A nanobody against a phage gp6-like head-tail connector protein

How does a binder hold on to a surface made largely of β-strands, where small hydroxyl side chains, leucines and charged residues lie side by side? It has to cover the greasy patches while giving partners to the polar groups it buries. That was the problem posed by this site on a phage gp6-like head-tail connector protein from the TACK group.

The target sequence: MGNYVSVEEVKSHSKITYEDLGYATEAEYDSFLNGLTVQVEAIVDDYCGVPSGFFKAGGLTFTELCDYDEEFIALSHYPILEVLSVAVNTASYGEAEVWVTLDSTDYILYPDEGLIKLVGGEKPTIKEKSVKATYKAGYVAVPEAIKFACIQLCSNYLHAVLQRKVSPLVRIDEFAVKLVIPEVFTPELKEMLLPYTRQGVSVG

The starting nanobody: QVQLQESGGGLVQAGGSLRLSCAASGNTDSILWMGWYRQAPGKEREFVAGIDDVGTYYADSVKGRFTISRDNAKNTVYLQMNSLKPEDTAVYYCAALTLDSSSYYWGQGTQVTVSS

Predicted structure:
């Protein structure tokens, strides 16, 4: 079962019934759709360059070690919904680690950029892996653009199966959505997904 | 290197309780955070609970029902799971974050099955 869209949402938008595809029961069709939604959601996650399930309501929780660079700490995932803890290693090189938890007034959060700026409290003495952060990142609700993209891709797959008269298998043996849908991401879908696509390393 | 061994999984009726354990061995002094993830059939691995020197952390779906704790003398983390529901059925994996690794160490997993 998917995290972003329900089987019922896919049925409602595609208007394809279990009889149209030759299933004996609704339950068999639901089982197929559960697998399809999982695969489509993974394709959208991969296209956007985010962890699996990143767009689910309430986001995901991460704990990571970060580098400290000139007052700033870059978190791997954004937008940030909530910072649960930030700790810095104040030990000198070669000494046992000494982790000090910062108060929320010791830093400024830039949620959309995934940045934390240290403005008070203890500072790291070394650059590498000197900050430990636990935080939630993602979205409060599944973005409508993500839901639409997932529903549209599921519908495209179902219509391709119907038009090609390929029997959908209960167990998808050679199934790969990308193999059945020649243009998985149309220009329209790409434009819609652009605000949700990870931009971290693209320079031109 | 850190090795993680889960135990305590099994079959339990809905509304019941179960306690998972995760024992860490190897370079345990490097451990900065420990936690639990779970993976239900056909789903992605999802965060359940975590613990470090700062505090405890829970996924919204388990808050109030699950409690994470640790015994530093034994390098062991526990997950007390109460008011279990069928949707809690999954393989539960122990995870650890260490100073020397950019990714989590993982245990082998322990199956939890909640019957209705």
């Amino acid at each position: 079962m998917g995290n972003y869209v329900s089987v019922e949402e896919v049925k409602s938008h595609s208007k394809i019934t279990y009889e149209d595809l030759g299933y004996a029961t609704e339950a068999e069709y639901d089982s197929f759709l559960n697998g399809l939604t999982v695969q489509v959601e993974a394709i959208v996650d991969d296209y956007c360059g985010v962890p699996s399930g990143f767009f689910k309501a309430g986001g995901l929780t991460f704990t990571e070690l970060c580098d400290y660079d000139e007052e700033f700490i870059a978190l791997s995932h954004y937008p940030i919904l909530e910072v649960l803890s930030v700790a810095v290693n104040t030990a000198s090189y070669g000494e046992a680690e000494v982790w000090v938890t910062l108060d929320s007034t010791d830093y400024i959060l830039y949620p959309d950029e995934g940045l934390i700026k240290l403005v008070g409290g203890e500072k790291p003495t070394i650059k590498e892996k000197s900050v430990k952060a636990t935080y939630k990142a993602g979205y409060v609700a599944v973005p409508e653009a993500i839901k639409f993209a997932c529903i549209q891709l599921c519908s495209n797959y179902l219509h391709a199966v119907l038009q090609r008269k390929v029997s959908p298998l209960v167990r998808i043996d050679e199934f790969a959505v990308k193999l059945v849908i020649p243009e998985v991401f149309t220009p329209e879908l790409k434009e819609m997904l652009l605000p949700y696509t990870r931009q971290g390393v693209s320079v031109g | 290197q850190v090795q993680l061994q889960e135990s305590g999984g099994g079959l339990v009726q809905a509304g019941g309780s179960l306690r998972l354990s995760c024992a860490a061995s190897g370079n345990t002094d490097s451990i900065l955070w420990m936690g639990w993830y779970r993976q239900a059939p056909g789903k992605e691995r999802e965060f359940v609970a975590g613990i470090d020197d700062v505090g405890t952390y829970y996924a919204d779906s388990v808050k109030g029902r699950f409690t994470i704790s640790r015994d530093n003398a034994k390098n062991t983390v526990y997950l007390q799971m109460n008011s279990l529901k069928p949707e809690d059925t999954a393989v539960y994996y122990c995870a650890a974050l260490t100073l020397d690794s950019s990714s989590y160490y993982w245990g082998q997993g322990t199956q939890v099955t909640v019957s209705s």

Numbering runs sequentially along each chain, with no antibody scheme. All the structures and effects here are model predictions, untested by experiment. Each variant was compared with the parent sequence, the best design up to that point.

For Val54→Ile, in CDR2, the computed result was tighter binding. Valine had packed against the target's Ser85; isoleucine kept that contact and also reached Thr101. One extra carbon probably covered more of the strand surface while preserving the β-branched shape. This variant became the parent sequence.

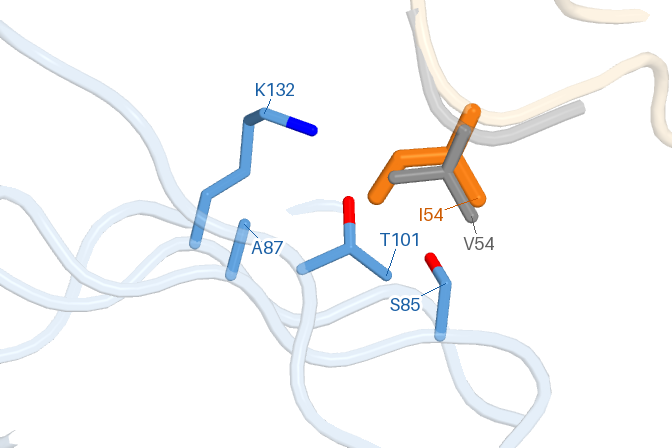
Val54→Ile near target Ser85, Ala87, Thr101 and Lys132, with the old side chain gray, the new one orange and target residues blue. Dashes in these pictures mark polar contacts in a single prediction; some don't hold up in repeat predictions, and the text doesn't count them.

The predicted effect of Leu32→Phe + Ile54→Arg on binding was strongly unfavorable. Leu32, in CDR1, had nestled against the target's Leu65, Trp99 and Lys132, and Ile54 against Ser85 and Thr101. The variant could not be placed reliably on the target. A rigid ring or a long cation might each have been a poor fit.

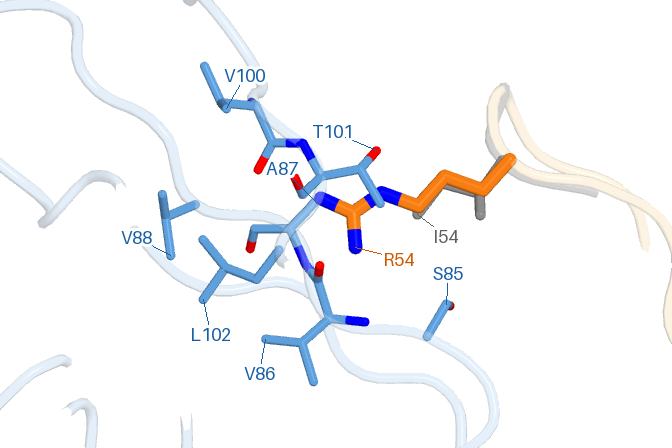
Ile54→Arg, laid onto the parent's pose, near target Ser85, Ala87 and Thr101.

Tyr57→Met + Thr98→Ser, placed in the parent sequence, sharply weakened modelled binding. No dependable complex emerged. Tyr57, in CDR2, had rested on the target's Leu84 and Thr134 and hydrogen-bonded to Ser85, whereas Thr98, in CDR3, only grazed Leu65. Methionine has neither ring nor hydroxyl, making it the likelier cause.

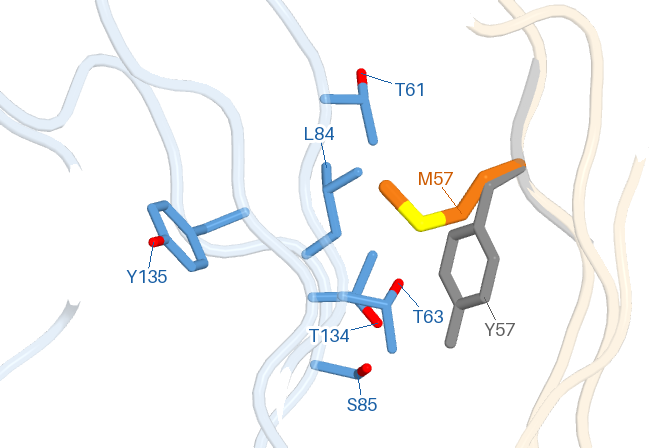
Tyr57→Met, laid onto the parent's pose, near target Leu84, Ser85 and Thr134.

With Leu32→Ile + Tyr104→Asn, the calculation gave much weaker binding, and the binder's position became uncertain. Isoleucine branches closer to the backbone than leucine, which could disturb packing on the target's Leu65 and Trp99. Tyr104, in CDR3, had hydrogen-bonded to the backbone of target Thr63, and asparagine is much shorter.

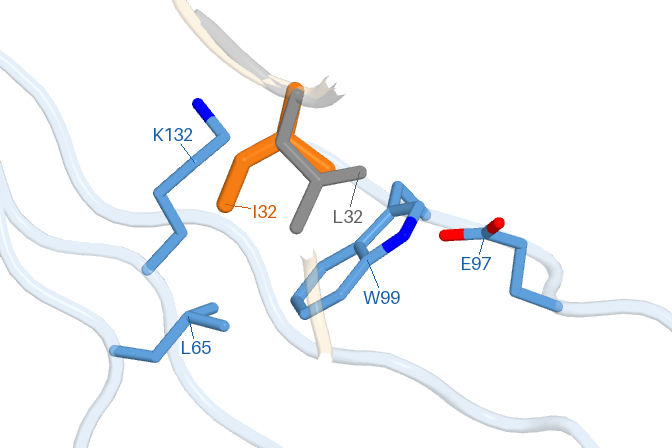
Leu32→Ile, laid onto the parent's pose, near target Leu65, Trp99 and Lys132.

For Trp33→Phe + Ser103→Pro, the predicted effect was strongly favorable. In CDR1, phenylalanine still packed on the target's Thr63 but gave up tryptophan's hydrogen bond to it. Position 103, in CDR3, had no lasting target contact before or after, and the binder's Leu97 lost its packing on Thr63 and Glu64. These contacts do not explain the gain. Proline may have stiffened the loop, or the smaller ring may have fitted better. Both mutations joined Ile54 in the new parent sequence.

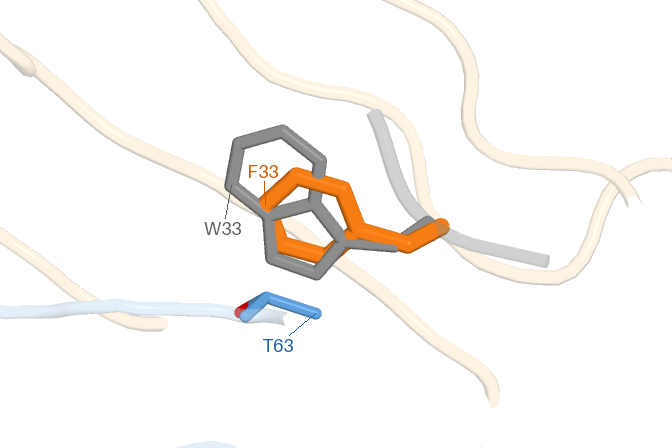
Trp33→Phe beside target Thr63.

Introducing Phe33→Thr + Tyr57→Leu cut expected binding severely and left no trustworthy pose. Two aromatic rings went at once, one from the target's Thr63 and one from Leu84 and Thr134, along with the hydroxyl that bonded to Ser85. The smaller replacements presumably covered the strands less well.

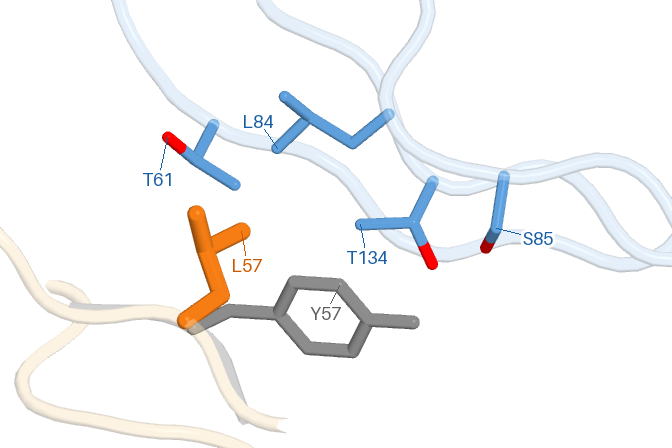
Tyr57→Leu, laid onto the parent's pose, near target Leu84, Ser85 and Thr134.

Ile54→Trp was computed to bind far more weakly, with no settled placement on the target. This time the mutation stood alone. Going from valine to isoleucine had helped, but an indole was probably more than the space beside the target's Ser85 and Thr101 could accept.

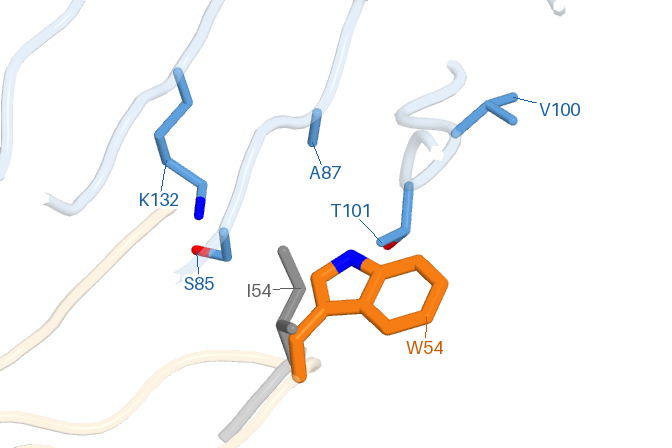
Ile54→Trp, laid onto the parent's pose, near target Ser85, Ala87 and Thr101.

The modelled effect of Tyr57→Leu + Leu99→Arg was highly unfavorable, and the pose was again unresolved. Leu99, in CDR3, had lain against the target's Glu97 and Lys129, with a backbone hydrogen bond to Lys129. Arginine brought positive charge toward that lysine, while leucine at 57 could not bond to target Ser85. Either might have mattered.

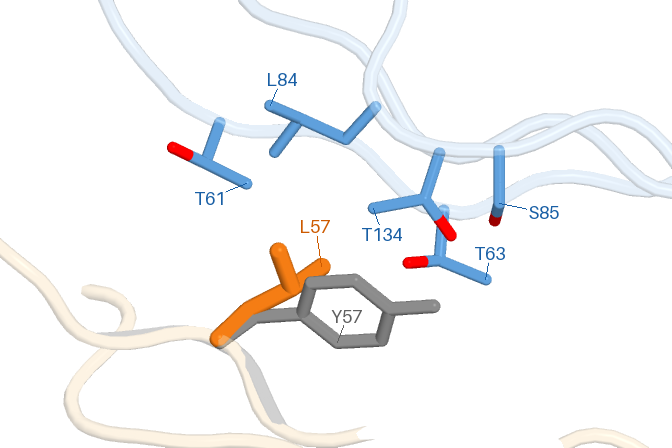
Tyr57→Leu, laid onto the parent's pose, near target Thr61, Leu84, Ser85 and Thr134.

Asp52→Asn, made in CDR2 of the parent sequence, greatly reduced predicted binding. Aspartate had formed a salt bridge with the target's Lys132; with asparagine, no convincing complex was found. The two side chains are nearly the same size, so the charge itself appeared to matter.

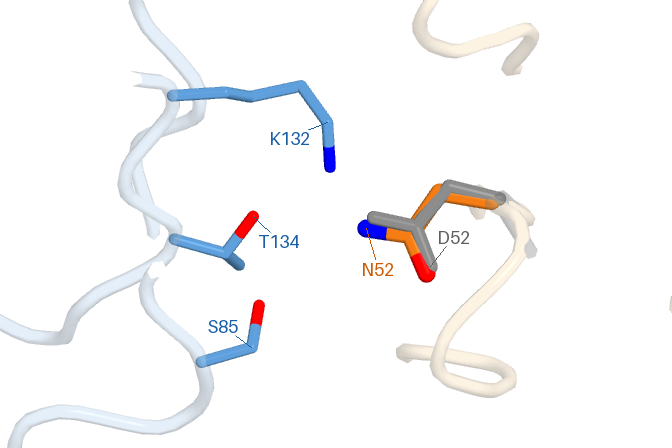
Asp52→Asn, laid onto the parent's pose, near target Ser85, Lys132 and Thr134.

For Thr98→Val + Leu99→Arg, computed binding was much weaker. Valine, like threonine, only brushed the target's Leu65. Arginine packed on target Glu97 and made a salt bridge with it, but the packing and backbone hydrogen bond to Lys129 disappeared. The binder's Leu97 also left Lys132 and returned to Thr63 and Glu64. The new ion pair apparently could not pay for this rearrangement of CDR3 contacts.

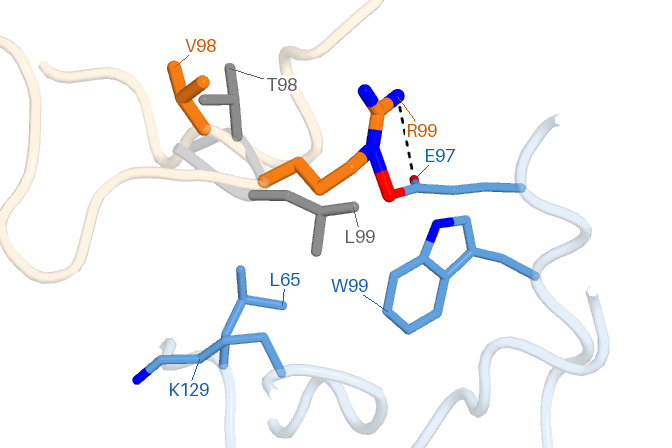
Thr98→Val + Leu99→Arg near target Leu65, Glu97, Trp99 and Lys129.

Ile54→Leu + Leu99→Ile had a large unfavorable effect on predicted binding. Leucine at 54 still touched the target's Ser85 and Thr101. Isoleucine at 99 kept Glu97 and the backbone bond to Lys129, but its packing moved from Lys129 to Leu65, and the binder's Leu97 lost Lys132. Merely moving methyl branches seemed costly, though the two positions could not be separated.

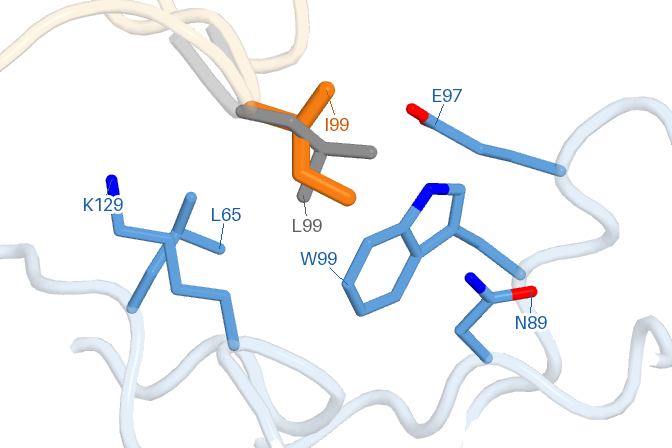
Leu99→Ile near target Leu65, Glu97 and Lys129.

Putting Phe33→Ile into the parent sequence lowered modelled binding steeply. Phenylalanine had covered the target's Thr63, and with isoleucine the binder found no reliable position. Hydrophobicity alone seemed insufficient here; the site probably needed the flat face of a ring.

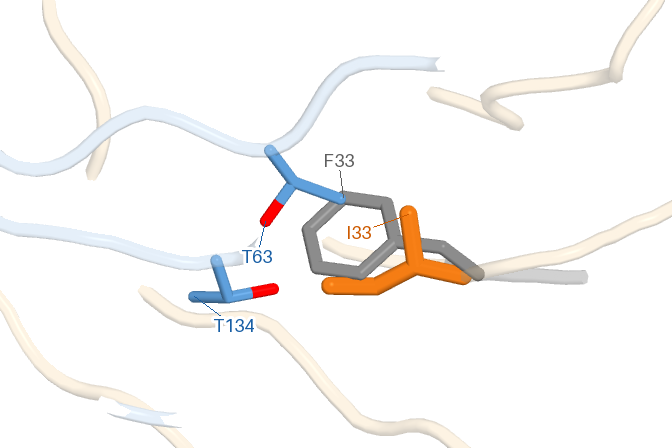
Phe33→Ile, laid onto the parent's pose, near target Thr63 and Thr134.

With Phe33→Trp + Tyr57→Phe, computed binding was far weaker. Tryptophan restored the hydrogen bond to the target's Thr63. Phenylalanine at 57 kept its packing on Leu84 and Thr134 but lost the bond to Ser85. The missing hydroxyl, the return of the larger ring, or both could have been responsible.

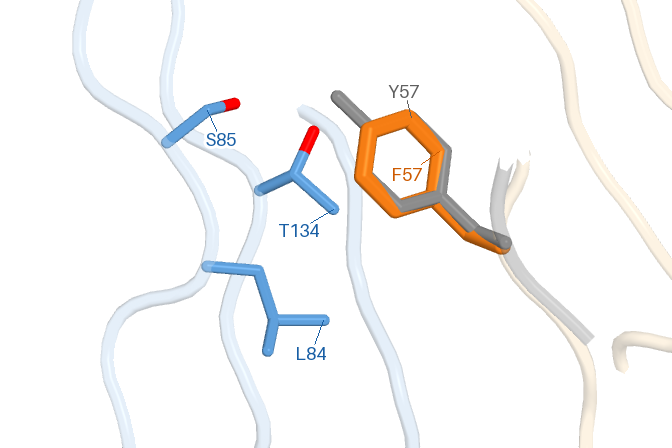
Tyr57→Phe beside target Leu84, Ser85 and Thr134.

The predicted effect of Leu99→Met was essentially null. Methionine reproduced leucine's packing on the target's Glu97 and Lys129 and kept the backbone hydrogen bond. A flexible, uncharged chain could presumably lie along the carbon stems of those residues just as well. The parent sequence kept its leucine.

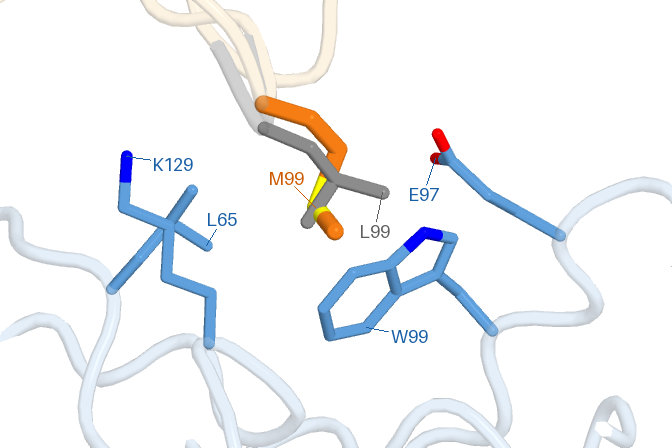
Leu99→Met near target Leu65, Glu97, Trp99 and Lys129.

Tyr104→Asn, alone in the parent sequence, caused a large drop in expected binding, and no credible pose remained. Asparagine can form hydrogen bonds, but it probably could not reach the backbone of target Thr63 as tyrosine had. This mutation might therefore have sufficed to explain its earlier result alongside Leu32→Ile.

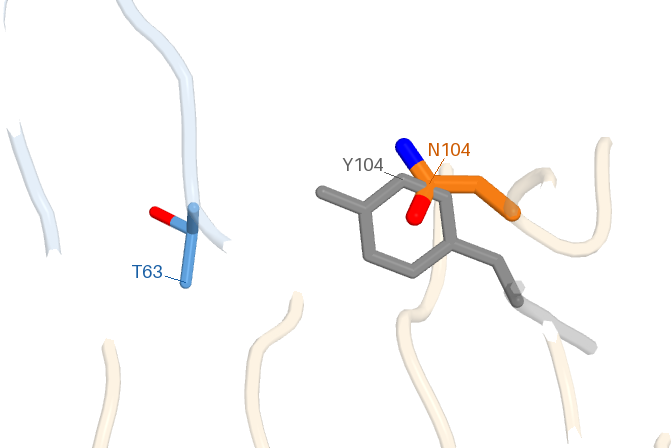
Tyr104→Asn, laid onto the parent's pose, beside target Thr63.

For Tyr57→Phe + Leu97→Phe, the calculation indicated much weaker binding and gave no firm placement. Position 57 again lacked the hydroxyl for the target's Ser85. Leu97, in CDR3, had packed against target Leu65 and Lys132, where a ring may have been too bulky. Phe57 had allowed a pose before, which cast some suspicion on Phe97.

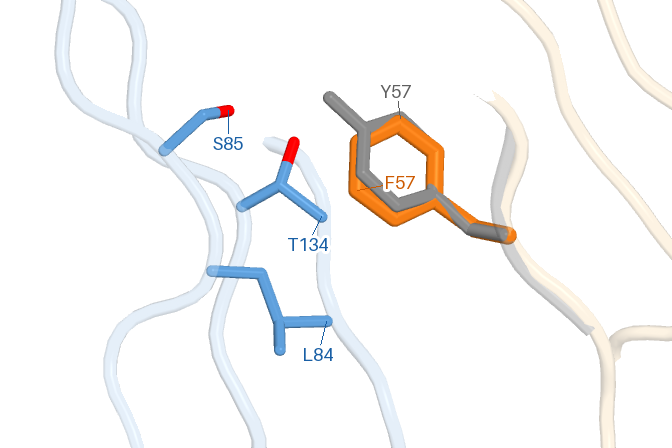
Tyr57→Phe, laid onto the parent's pose, near target Leu84, Ser85 and Thr134.

The best design overall carried Trp33→Phe + Val54→Ile + Ser103→Pro. It was predicted to bind far better than the starting nanobody, with a confidently modelled interface.

Its sequence: QVQLQESGGGLVQAGGSLRLSCAASGNTDSILFMGWYRQAPGKEREFVAGIDDIGTYYADSVKGRFTISRDNAKNTVYLQMNSLKPEDTAVYYCAALTLDSSPYYWGQGTQVTVSS

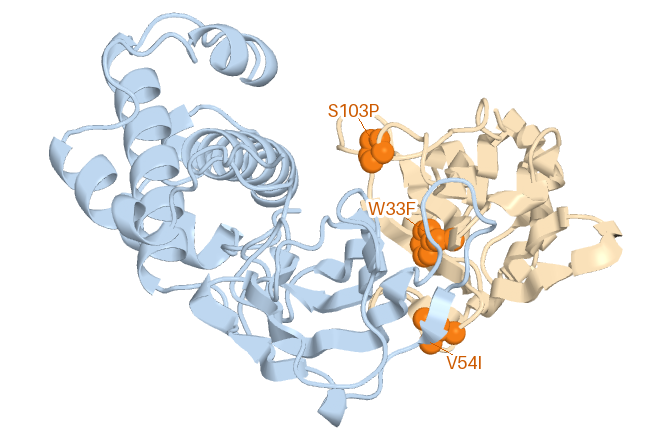
The final complex, with the target pale blue, the binder pale orange and the side chains that differ from the start as orange spheres.

So what did this target want? The predictions favored a negative charge at binder position 52 facing the target's Lys132, an aromatic ring at 33 over Thr63, and tyrosine at 104 reaching the Thr63 backbone. Phe33 did best in company with Pro103, though their shares were never separated. At 54 they favored isoleucine against Ser85 and Thr101, and at 99 leucine or methionine along Glu97 and Lys129.

They also favored keeping Tyr57, with its ring on the target's Leu84 and Thr134 and its hydroxyl at Ser85, and the leucines at 32 and 97 against Leu65 and Lys132, although these positions were only changed in pairs. The framework contacts were never varied: binder Glu44 on target Ser52, Phe47 on Thr61, and the salt bridge from Asp60 to Lys136.

The changes to avoid, by these predictions, were neutralizing Asp52, putting a bulky ring at 54, and removing the ring at 33 or 104. Arginine at 99 was also suspect, even when it gained a salt bridge.